Minibinder swaps against a Geomonas dehydratase

The binder covered an exposed strand edge, a largely hydrophobic helix and the neighboring loops of a 3-hydroxyacyl-ACP dehydratase from Geomonas. All structures and binding outcomes here were computed, and none was measured.

Target sequence: MNSIIAKEITASRLGAESDSEGGCRGRYRFDAGFAGFDGHFPGFPILPAIVEIHSVVSLVGAVRQTPQRLVSVQDAKFLNPVRPGQELQVACRPRTVQGKELCDAKLTVGEVTVATMLLELALEESP

Starting 65-residue minibinder: MKKFNVEAVLFINPDPGTSVSFDLNPEDNDDTGVPKKMTDKDGKEYTDEEIEKYAEAYEEWLEKQ

Structure prediction before any mutation:
């Protein structure tokens, strides 16, 4: 992930909270000045899909107070765009798939599902 | 398959309804890798030609940074 974009993702986070079941929820708002909109696309800015994925990674790292890195993406589905100024809501919960514990995330704007994904994460400094 | 930057595919954005799966290279600490599977809204796999268009668009974007 471009380090400028990674810092701007963190700066775009409005809130993060854990729940009692090992999951978490977060909110983001990417303003028109967010670097990920540059050239993407002239006249029709939309949030890059990689930013949606890393919003989940950033949220989990914030809630756990331990930076995370992306190991794999399993079955990420991108359904609707996110535009500048919209509030992106991220909800994730632990899920076991074939013996792996994954982050099962759903991203929404209002009641509209933007994306769903299963992410394998690891500690940034873990071998 | 040639090594292909996963960021190129996901930064330019796949079409709505696209499903993507990929692993990152564990020896690299960035978002490099190849898609294991990428399908459109109808479940059809993207062709090599379609994927290459994302790589070209991403390189164009990088040149303007």
């Amino acid at each position: 992930m471009n380090s400028i974009i990674a810092k701007e993702i963190t700066a775009s986070r409005l809130g993060a909270e854990s729940d009692s079941e090992g999951g978490c929820r977060g909110r983001y708002r990417f303003d028109a000045g967010f670097a990920g909109f540059d050239g993407h696309f002239p006249g029709f800015p939309i949030l890059p899909a990689i930013v949606e994925i890393h919003s989940v990674v950033s949220l989990v790292g914030a809630v756990r107070q331990t930076p995370q890195r992306l190991v794999s993406v399993q079955d990420a589905k991108f359904l609707n765009p996110v535009r500048p100024g919209q509030e992106l809501q991220v909800a994730c919960r632990p899920r076991t798939v074939q013996g792996k514990e994954l982050c099962d995330a759903k991203l929404t704007v209002g009641e509209v599902t933007v994306a769903t994904m299963l992410l394998e994460l690891a500690l940034e400094e873990s071998p | 398959m040639k090594k292909f930057n996963v960021e190129a595919v996901l930064f330019i954005n796949p079409d709505p309804g696209t499903s993507v799966s990929f692993d990152l290279n564990p020896e690299d600490n960035d978002d490099t890798g190849v898609p294991k599977k990428m399908t459109d809204k109808d479940g059809k796999e993207y062709t090599d030609e379609e994927i290459e268009k994302y790589a070209e668009a991403y390189e164009e974007w990088l040149e303007k940074q």

The binder's first strand paired with the target's strand between Val71 and Phe78. Its first helix met the target's Ala49, Ile50 and Ile53 and the loop around His40, while its Trp61 lay against the target's Gly39. Each trial made one swap in the incumbent, the best design so far, and was compared with it. Swapped residues are always the binder's.

Trial 1 put methionine in place of Asp30, a loop residue that grazed the target's Met1. With this swap, recognition of the target was predicted to continue about unaltered, and the incumbent stayed. Met30 lay against the target's His54 and Leu70, but this apparently peripheral contact brought no clear gain.

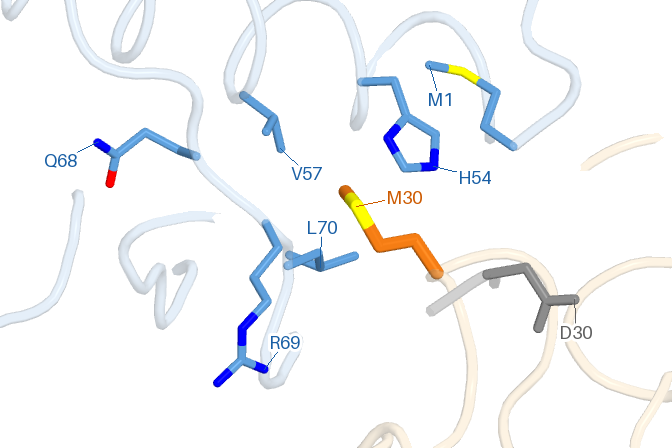
Methionine (orange) in place of Asp30 (gray), with target residues including Met1, His54 and Leu70 in blue. In every panel, a dashed line is a polar contact in that particular model; only those that persist from model to model count as bonds in the text.

Trial 2 put valine in place of Ile12, which sat in the first helix and brushed the target's His40 and Phe41. The variant's modeled grip loosened. No reliable bound structure emerged, so one could only infer that the shorter side chain covered Phe41 less well.

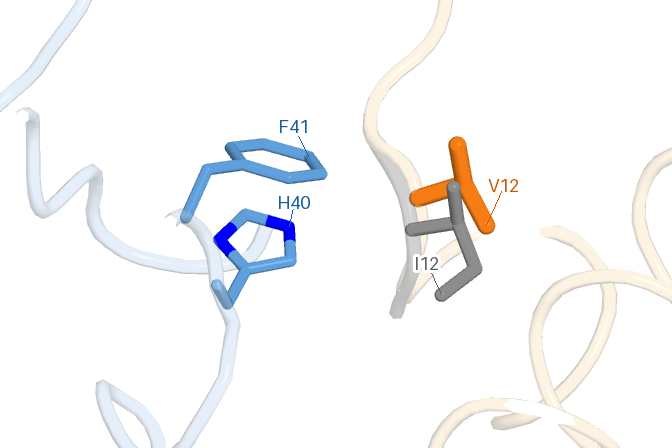
Valine in place of Ile12, beside the target's His40 and Phe41.

Trial 3 put tyrosine in place of Asp23, a strand residue in faint contact with the target's Val71 and Ser72. Owing to the swap, the complex was predicted to weaken. The variant's placement was uncertain, leaving open whether the added ring or the lost charge was responsible.

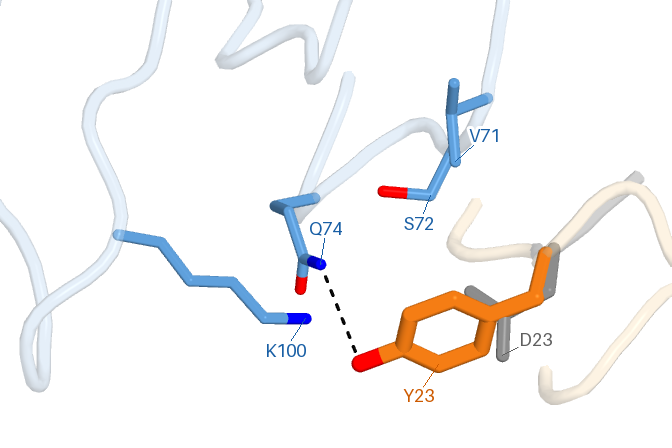
Tyrosine in place of Asp23, near the target's Val71, Ser72 and Gln74.

Trial 4 put leucine in place of Phe22, a strand residue that rested on the target's Ile53, Leu70 and Val73 and shared backbone hydrogen bonding with Val73. The computed effect was unfavorable for binding. The model could not dock the variant convincingly; leucine may have been too small for that hydrophobic patch.

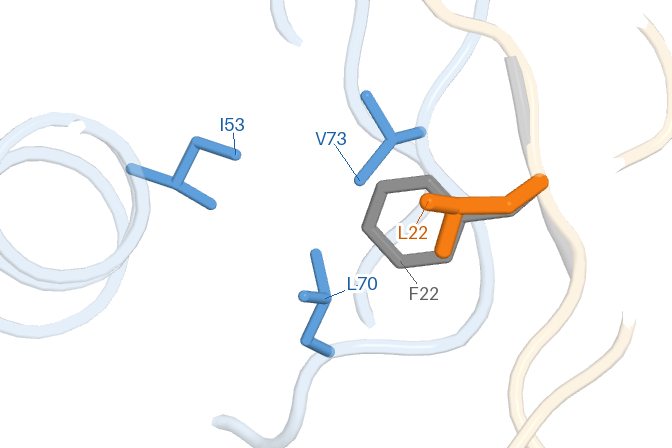
Leucine in place of Phe22, with the target's Ile53, Leu70 and Val73.

Trial 5 put alanine in place of Val20, whose backbone paired with the target's Asp75 and Ala76. This variant was predicted to be a much weaker binder than the incumbent. It had no dependable binding geometry. Alanine has less bulk than valine and favors strands less, and either could have undermined the pairing.

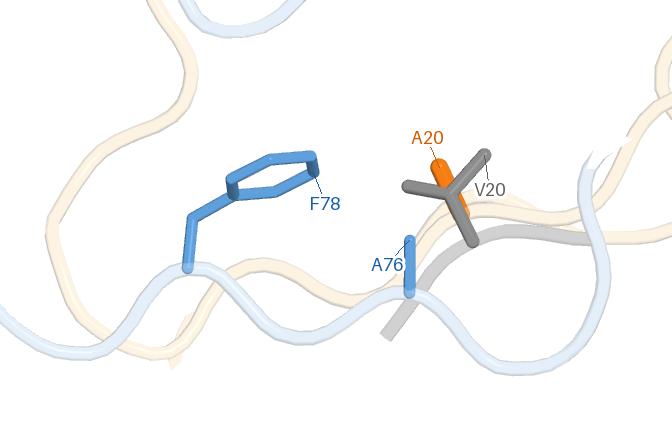
Alanine in place of Val20, near the target's Ala76 and Phe78.

Trial 6 put isoleucine in place of Val20, at the same pairing with the target's Asp75 and Ala76. With this swap, recognition was predicted to improve, and the variant became the incumbent. The backbone bonds were unchanged and did not explain the gain. Given alanine's result, the position probably rewarded a bulky, strand-favoring side chain branched near the backbone.

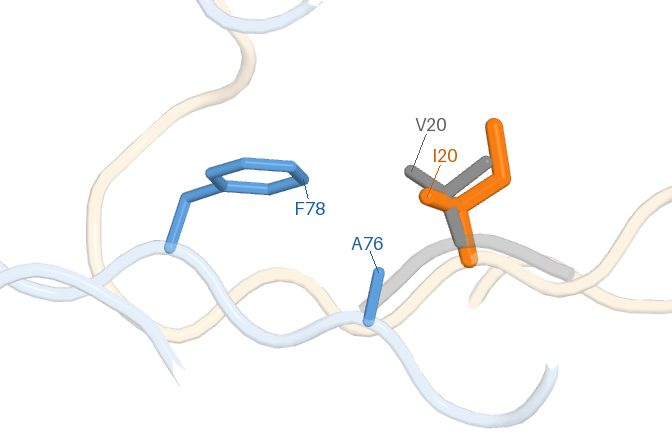
Isoleucine in place of Val20, near the target's Ala76 and Phe78.

Trial 7 put glycine in place of Ile12, which now leaned on the target's Phe41. The computed grip loosened. Gly12 hardly reached the target's His40 and Phe41, and the binder's Asn13 lost its hold on the target's Leu47, Pro48 and Ala49. Glycine likely both removed hydrophobic cover and unsettled the helix end.

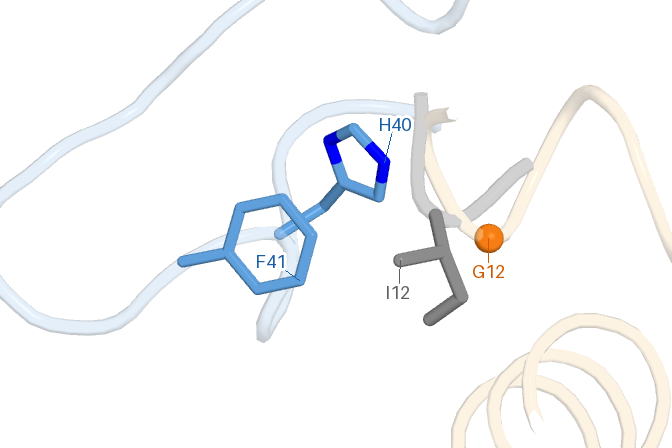
Glycine in place of Ile12, beside the target's His40 and Phe41.

Trial 8 put leucine in place of Pro14, which lay against the target's Phe78 in the loop between helix and strand. The swap was predicted to weaken the complex greatly. No trustworthy complex was obtained. Proline restricts the backbone, and that stiffness may have kept helix and strand aligned with their partners.

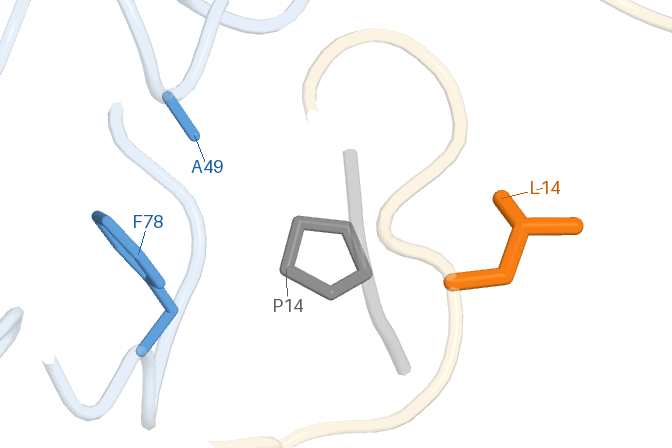
Leucine in place of Pro14, laid onto the earlier design's pose, with the target's Ala49 and Phe78.

Trial 9 put valine in place of Thr18, whose backbone paired with the target's Phe78. The predicted effect on binding was unfavorable. The pairing survived, but amid other shifts the binder's Leu10 left the target's Ile53 and Phe78. Valine has threonine's shape without its hydroxyl, so this outward-facing position may have preferred a polar group.

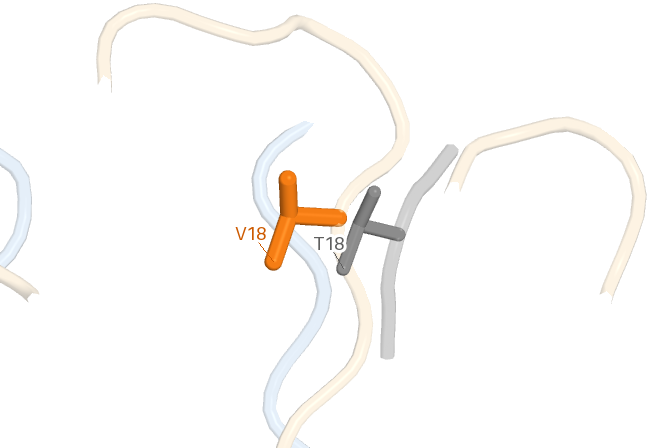
Valine in place of Thr18, with no target residue close enough to draw.

Trial 10 put lysine in place of Ile12, the helix residue against the target's Phe41. The variant was modeled as a far weaker binder than the incumbent. Lys12 only skimmed the target's His40 and Phe41, while the binder's Leu10 lost its backbone bond to the target's Ala49 and its contact with Ile53 and Phe78. A flexible, charged side chain seemed a poor substitute for isoleucine on the aromatic ring.

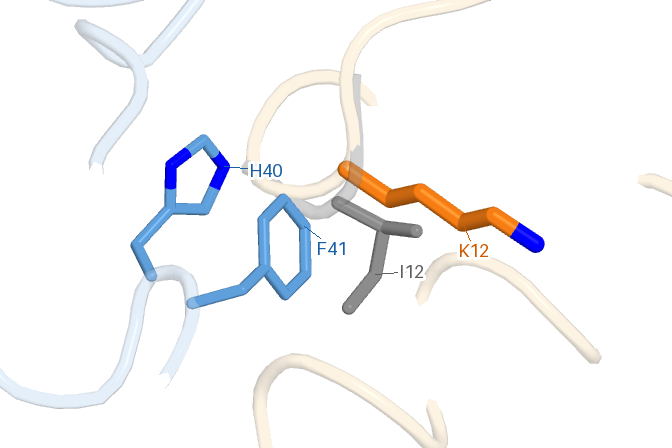
Lysine in place of Ile12, beside the target's His40 and Phe41.

Trial 11 put glutamate in place of Ser19, a strand residue lightly touching the target's Asp75, Ala76 and Lys77. With this swap, recognition was predicted to deteriorate sharply. The model settled on no credible arrangement. Repulsion from Asp75 was a possible cause, although Lys77 offered an opposite charge nearby.

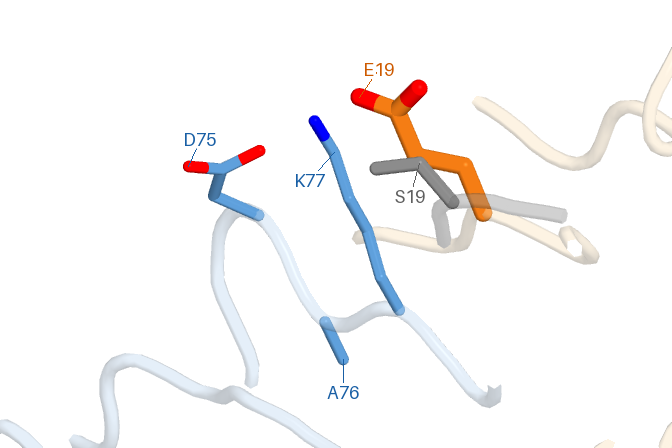
Glutamate in place of Ser19, near the target's Asp75, Ala76 and Lys77.

Trial 12 put tyrosine in place of Asp31. This loop residue had hydrogen-bonded to the target's Met1 and His54 in the starting model but had no consistent contact in the incumbent. The modeled grip tightened, and the variant became the incumbent, keeping Ile20. Tyr31 settled on the target's Ile50 and Leu70 and hydrogen-bonded to His54, while the binder's Ser21 gained contact with the target's Gln74. A ring with a polar tip plausibly suited a hydrophobic patch bordered by histidine.

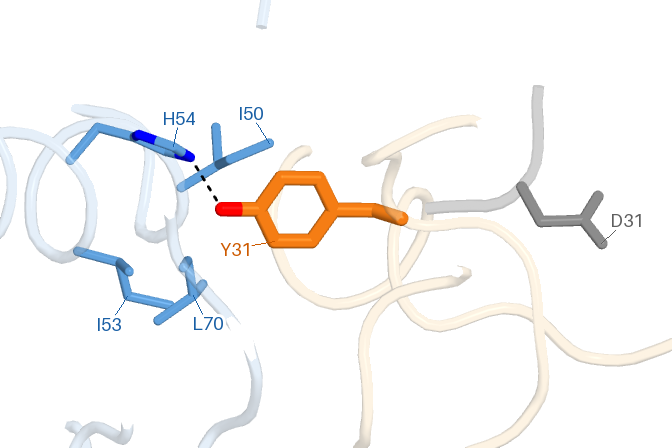
Tyrosine in place of Asp31, with the old binder laid onto the new pose and the target's Ile50, Ile53, His54 and Leu70.

Trial 13 again put leucine in place of Pro14, which still rested on the target's Phe78. Owing to the swap, the computed complex weakened greatly. Leu14 also reached Phe78, but the binder's Leu10 lost that ring and its Asn13 lost a bond to the target's Leu47 backbone. Although other contacts appeared, this suggested that proline's shaping of the loop mattered beyond its hydrophobicity.

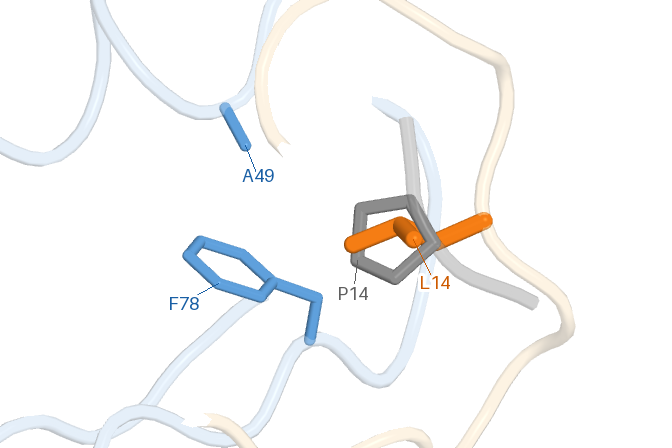
Leucine in place of Pro14, with the target's Ala49 and Phe78.

Trial 14 put glycine in place of Ile12, which in this incumbent only brushed the target's His40 and Phe41. The predicted effect was strongly unfavorable for binding. No reliable pose was found. Such a cost at so light a contact hinted that isoleucine also supported the binder's own helix.

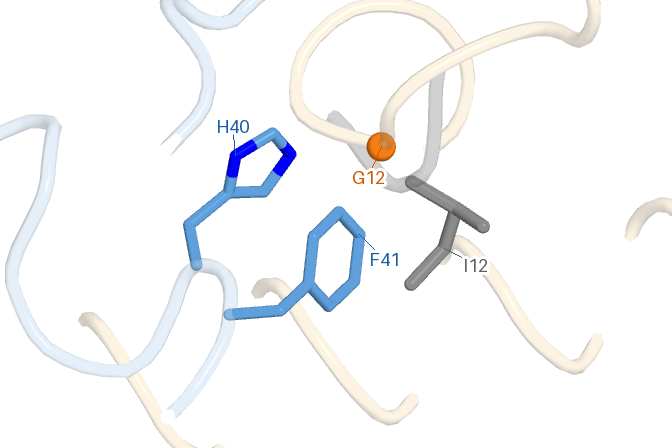
Glycine in place of Ile12, with the target's His40 and Phe41.

Trial 15 put leucine in place of Phe22, whose side chain and backbone both engaged the target's Val73. The variant was predicted to bind far more weakly than the incumbent. Leu22 kept both interactions, but the binder's Tyr31 came off the target's Ile50 and its Pro14 off Phe78, despite new hydrogen bonds to the target's Asp75. The larger ring probably helped seat the surrounding interface.

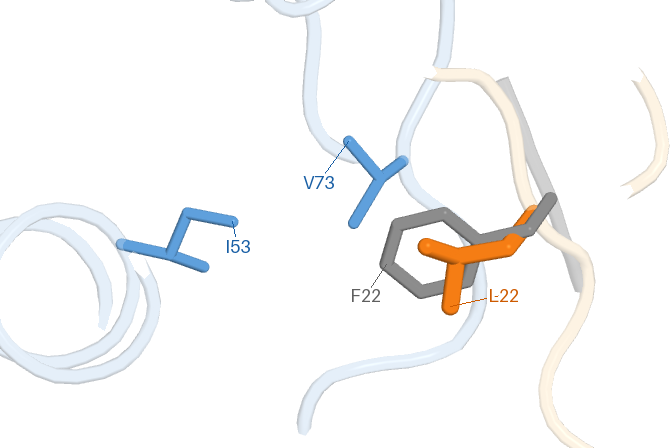
Leucine in place of Phe22, with the target's Ile53 and Val73.

Trial 16 put isoleucine in place of Gln65, the C-terminal residue, which grazed the target's Asp38 and Gly39. With this swap, recognition was expected to deteriorate. Ile65 stayed just as marginal, while the binder's Trp61 traded the target's Phe41 for His40. These shifts gave no clear explanation, though an exposed hydrophobic end had little to gain beside an aspartate.

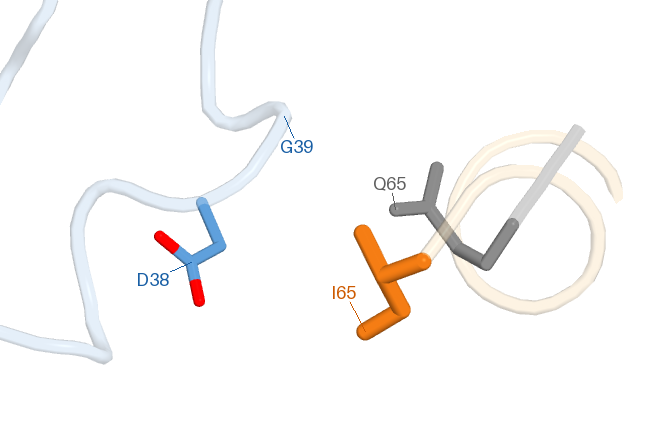
Isoleucine in place of Gln65, near the target's Asp38 and Gly39.

Trial 17 put phenylalanine in place of Leu10, a helix residue that nestled against the target's Ile50, Ile53 and Phe78 and made backbone hydrogen bonds with Ala49 and Ile50. The predicted grip loosened markedly. Phe10 kept these contacts and also pressed on Ala49, but among other rearrangements the binder's Thr18 lost its pairing with Phe78. The ring may have overfilled the pocket and pried up that end of the strand.

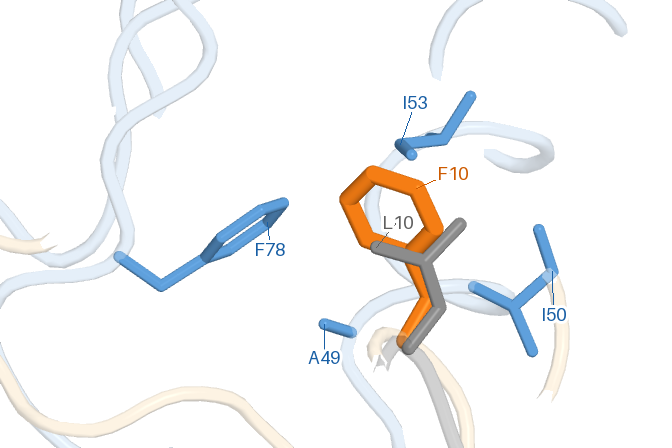
Phenylalanine in place of Leu10, among the target's Ala49, Ile50, Ile53 and Phe78.

Trial 18 put glutamine in place of the binder's Met1, which had no persistent contact with the target. The complex was predicted to strengthen, and the variant became the incumbent, retaining Ile20 and Tyr31. Gln1 made no lasting contact either, so the interface did not account for the gain.

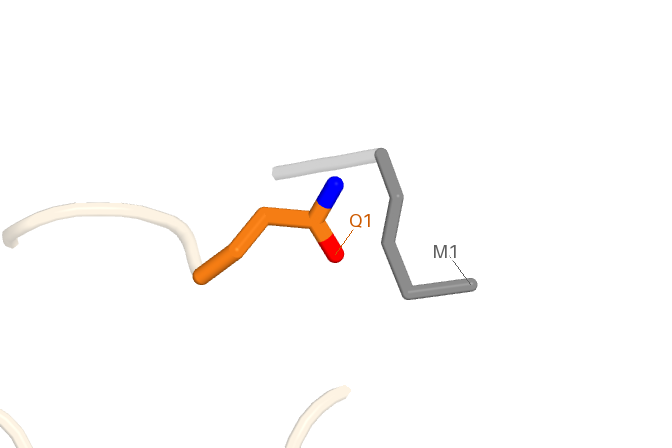
Glutamine in place of the binder's Met1, with the old binder laid onto the new pose and no target residue close enough to draw.

Trial 19 put glycine in place of Ile12, which here lay against the target's Phe41. The computed effect was strongly unfavorable for binding. Gly12 scarcely met the target's His40 and Phe41; the binder's Leu10 lost its backbone bond to the target's Ile50, and its Asn13 left Ile46. New bonds to the target's Asp75 apparently could not offset a less secure helix.

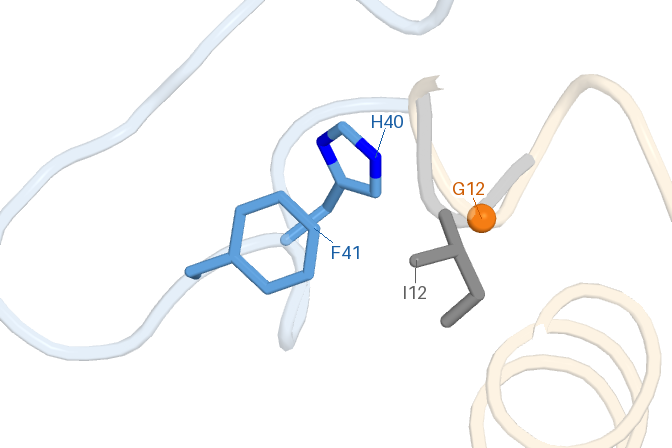
Glycine in place of Ile12, next to the target's His40 and Phe41.

The best design overall was the one from trial 18, carrying Gln1, Ile20 and Tyr31. It was predicted to bind far better than the start, and its interface was modeled with confidence.

Final sequence: QKKFNVEAVLFINPDPGTSISFDLNPEDNDYTGVPKKMTDKDGKEYTDEEIEKYAEAYEEWLEKQ

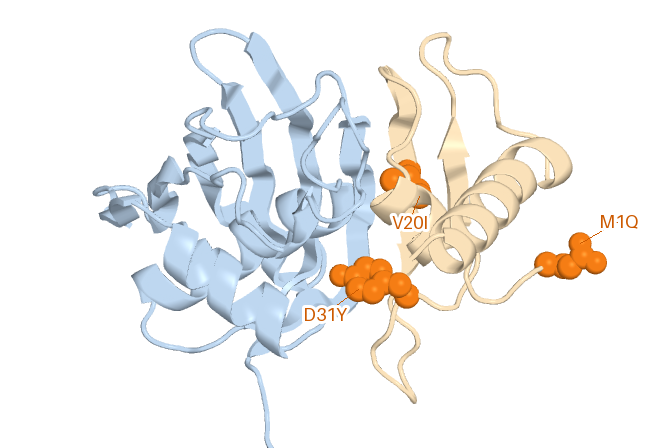
The whole final complex, with the target pale blue, the binder pale orange and the side chains that differ from the start as orange spheres.

The predictions favored a binder that paired its strand with the target's Val71, Val73, Ala76 and Phe78, through the backbones of Leu24, Phe22, Ile20, and Gly17 with Thr18, respectively. On that strand they preferred a bulky branched side chain at position 20 and an aromatic ring at 22. In the binder's helix and the following loop, they favored leucine at 10 against the target's Ile50, Ile53 and Phe78, isoleucine at 12 by Phe41, and a rigid proline at 14. The binder's Phe11, Asn13 and Trp61 held the target's loops, though no swap tested them. At position 31, tyrosine's ring and hydroxyl appeared to suit the target's Ile50, Leu70 and His54, and glutamine was favored at position 1 for unclear reasons.

The predictions argued against smaller side chains at binder positions 12, 20 and 22, a larger ring at 10, lysine at 12, glutamate at 19 and replacing Pro14 with leucine. They also disfavored valine at 18, tyrosine at 23 and isoleucine at 65, so added hydrophobicity was no general route to better modeled binding.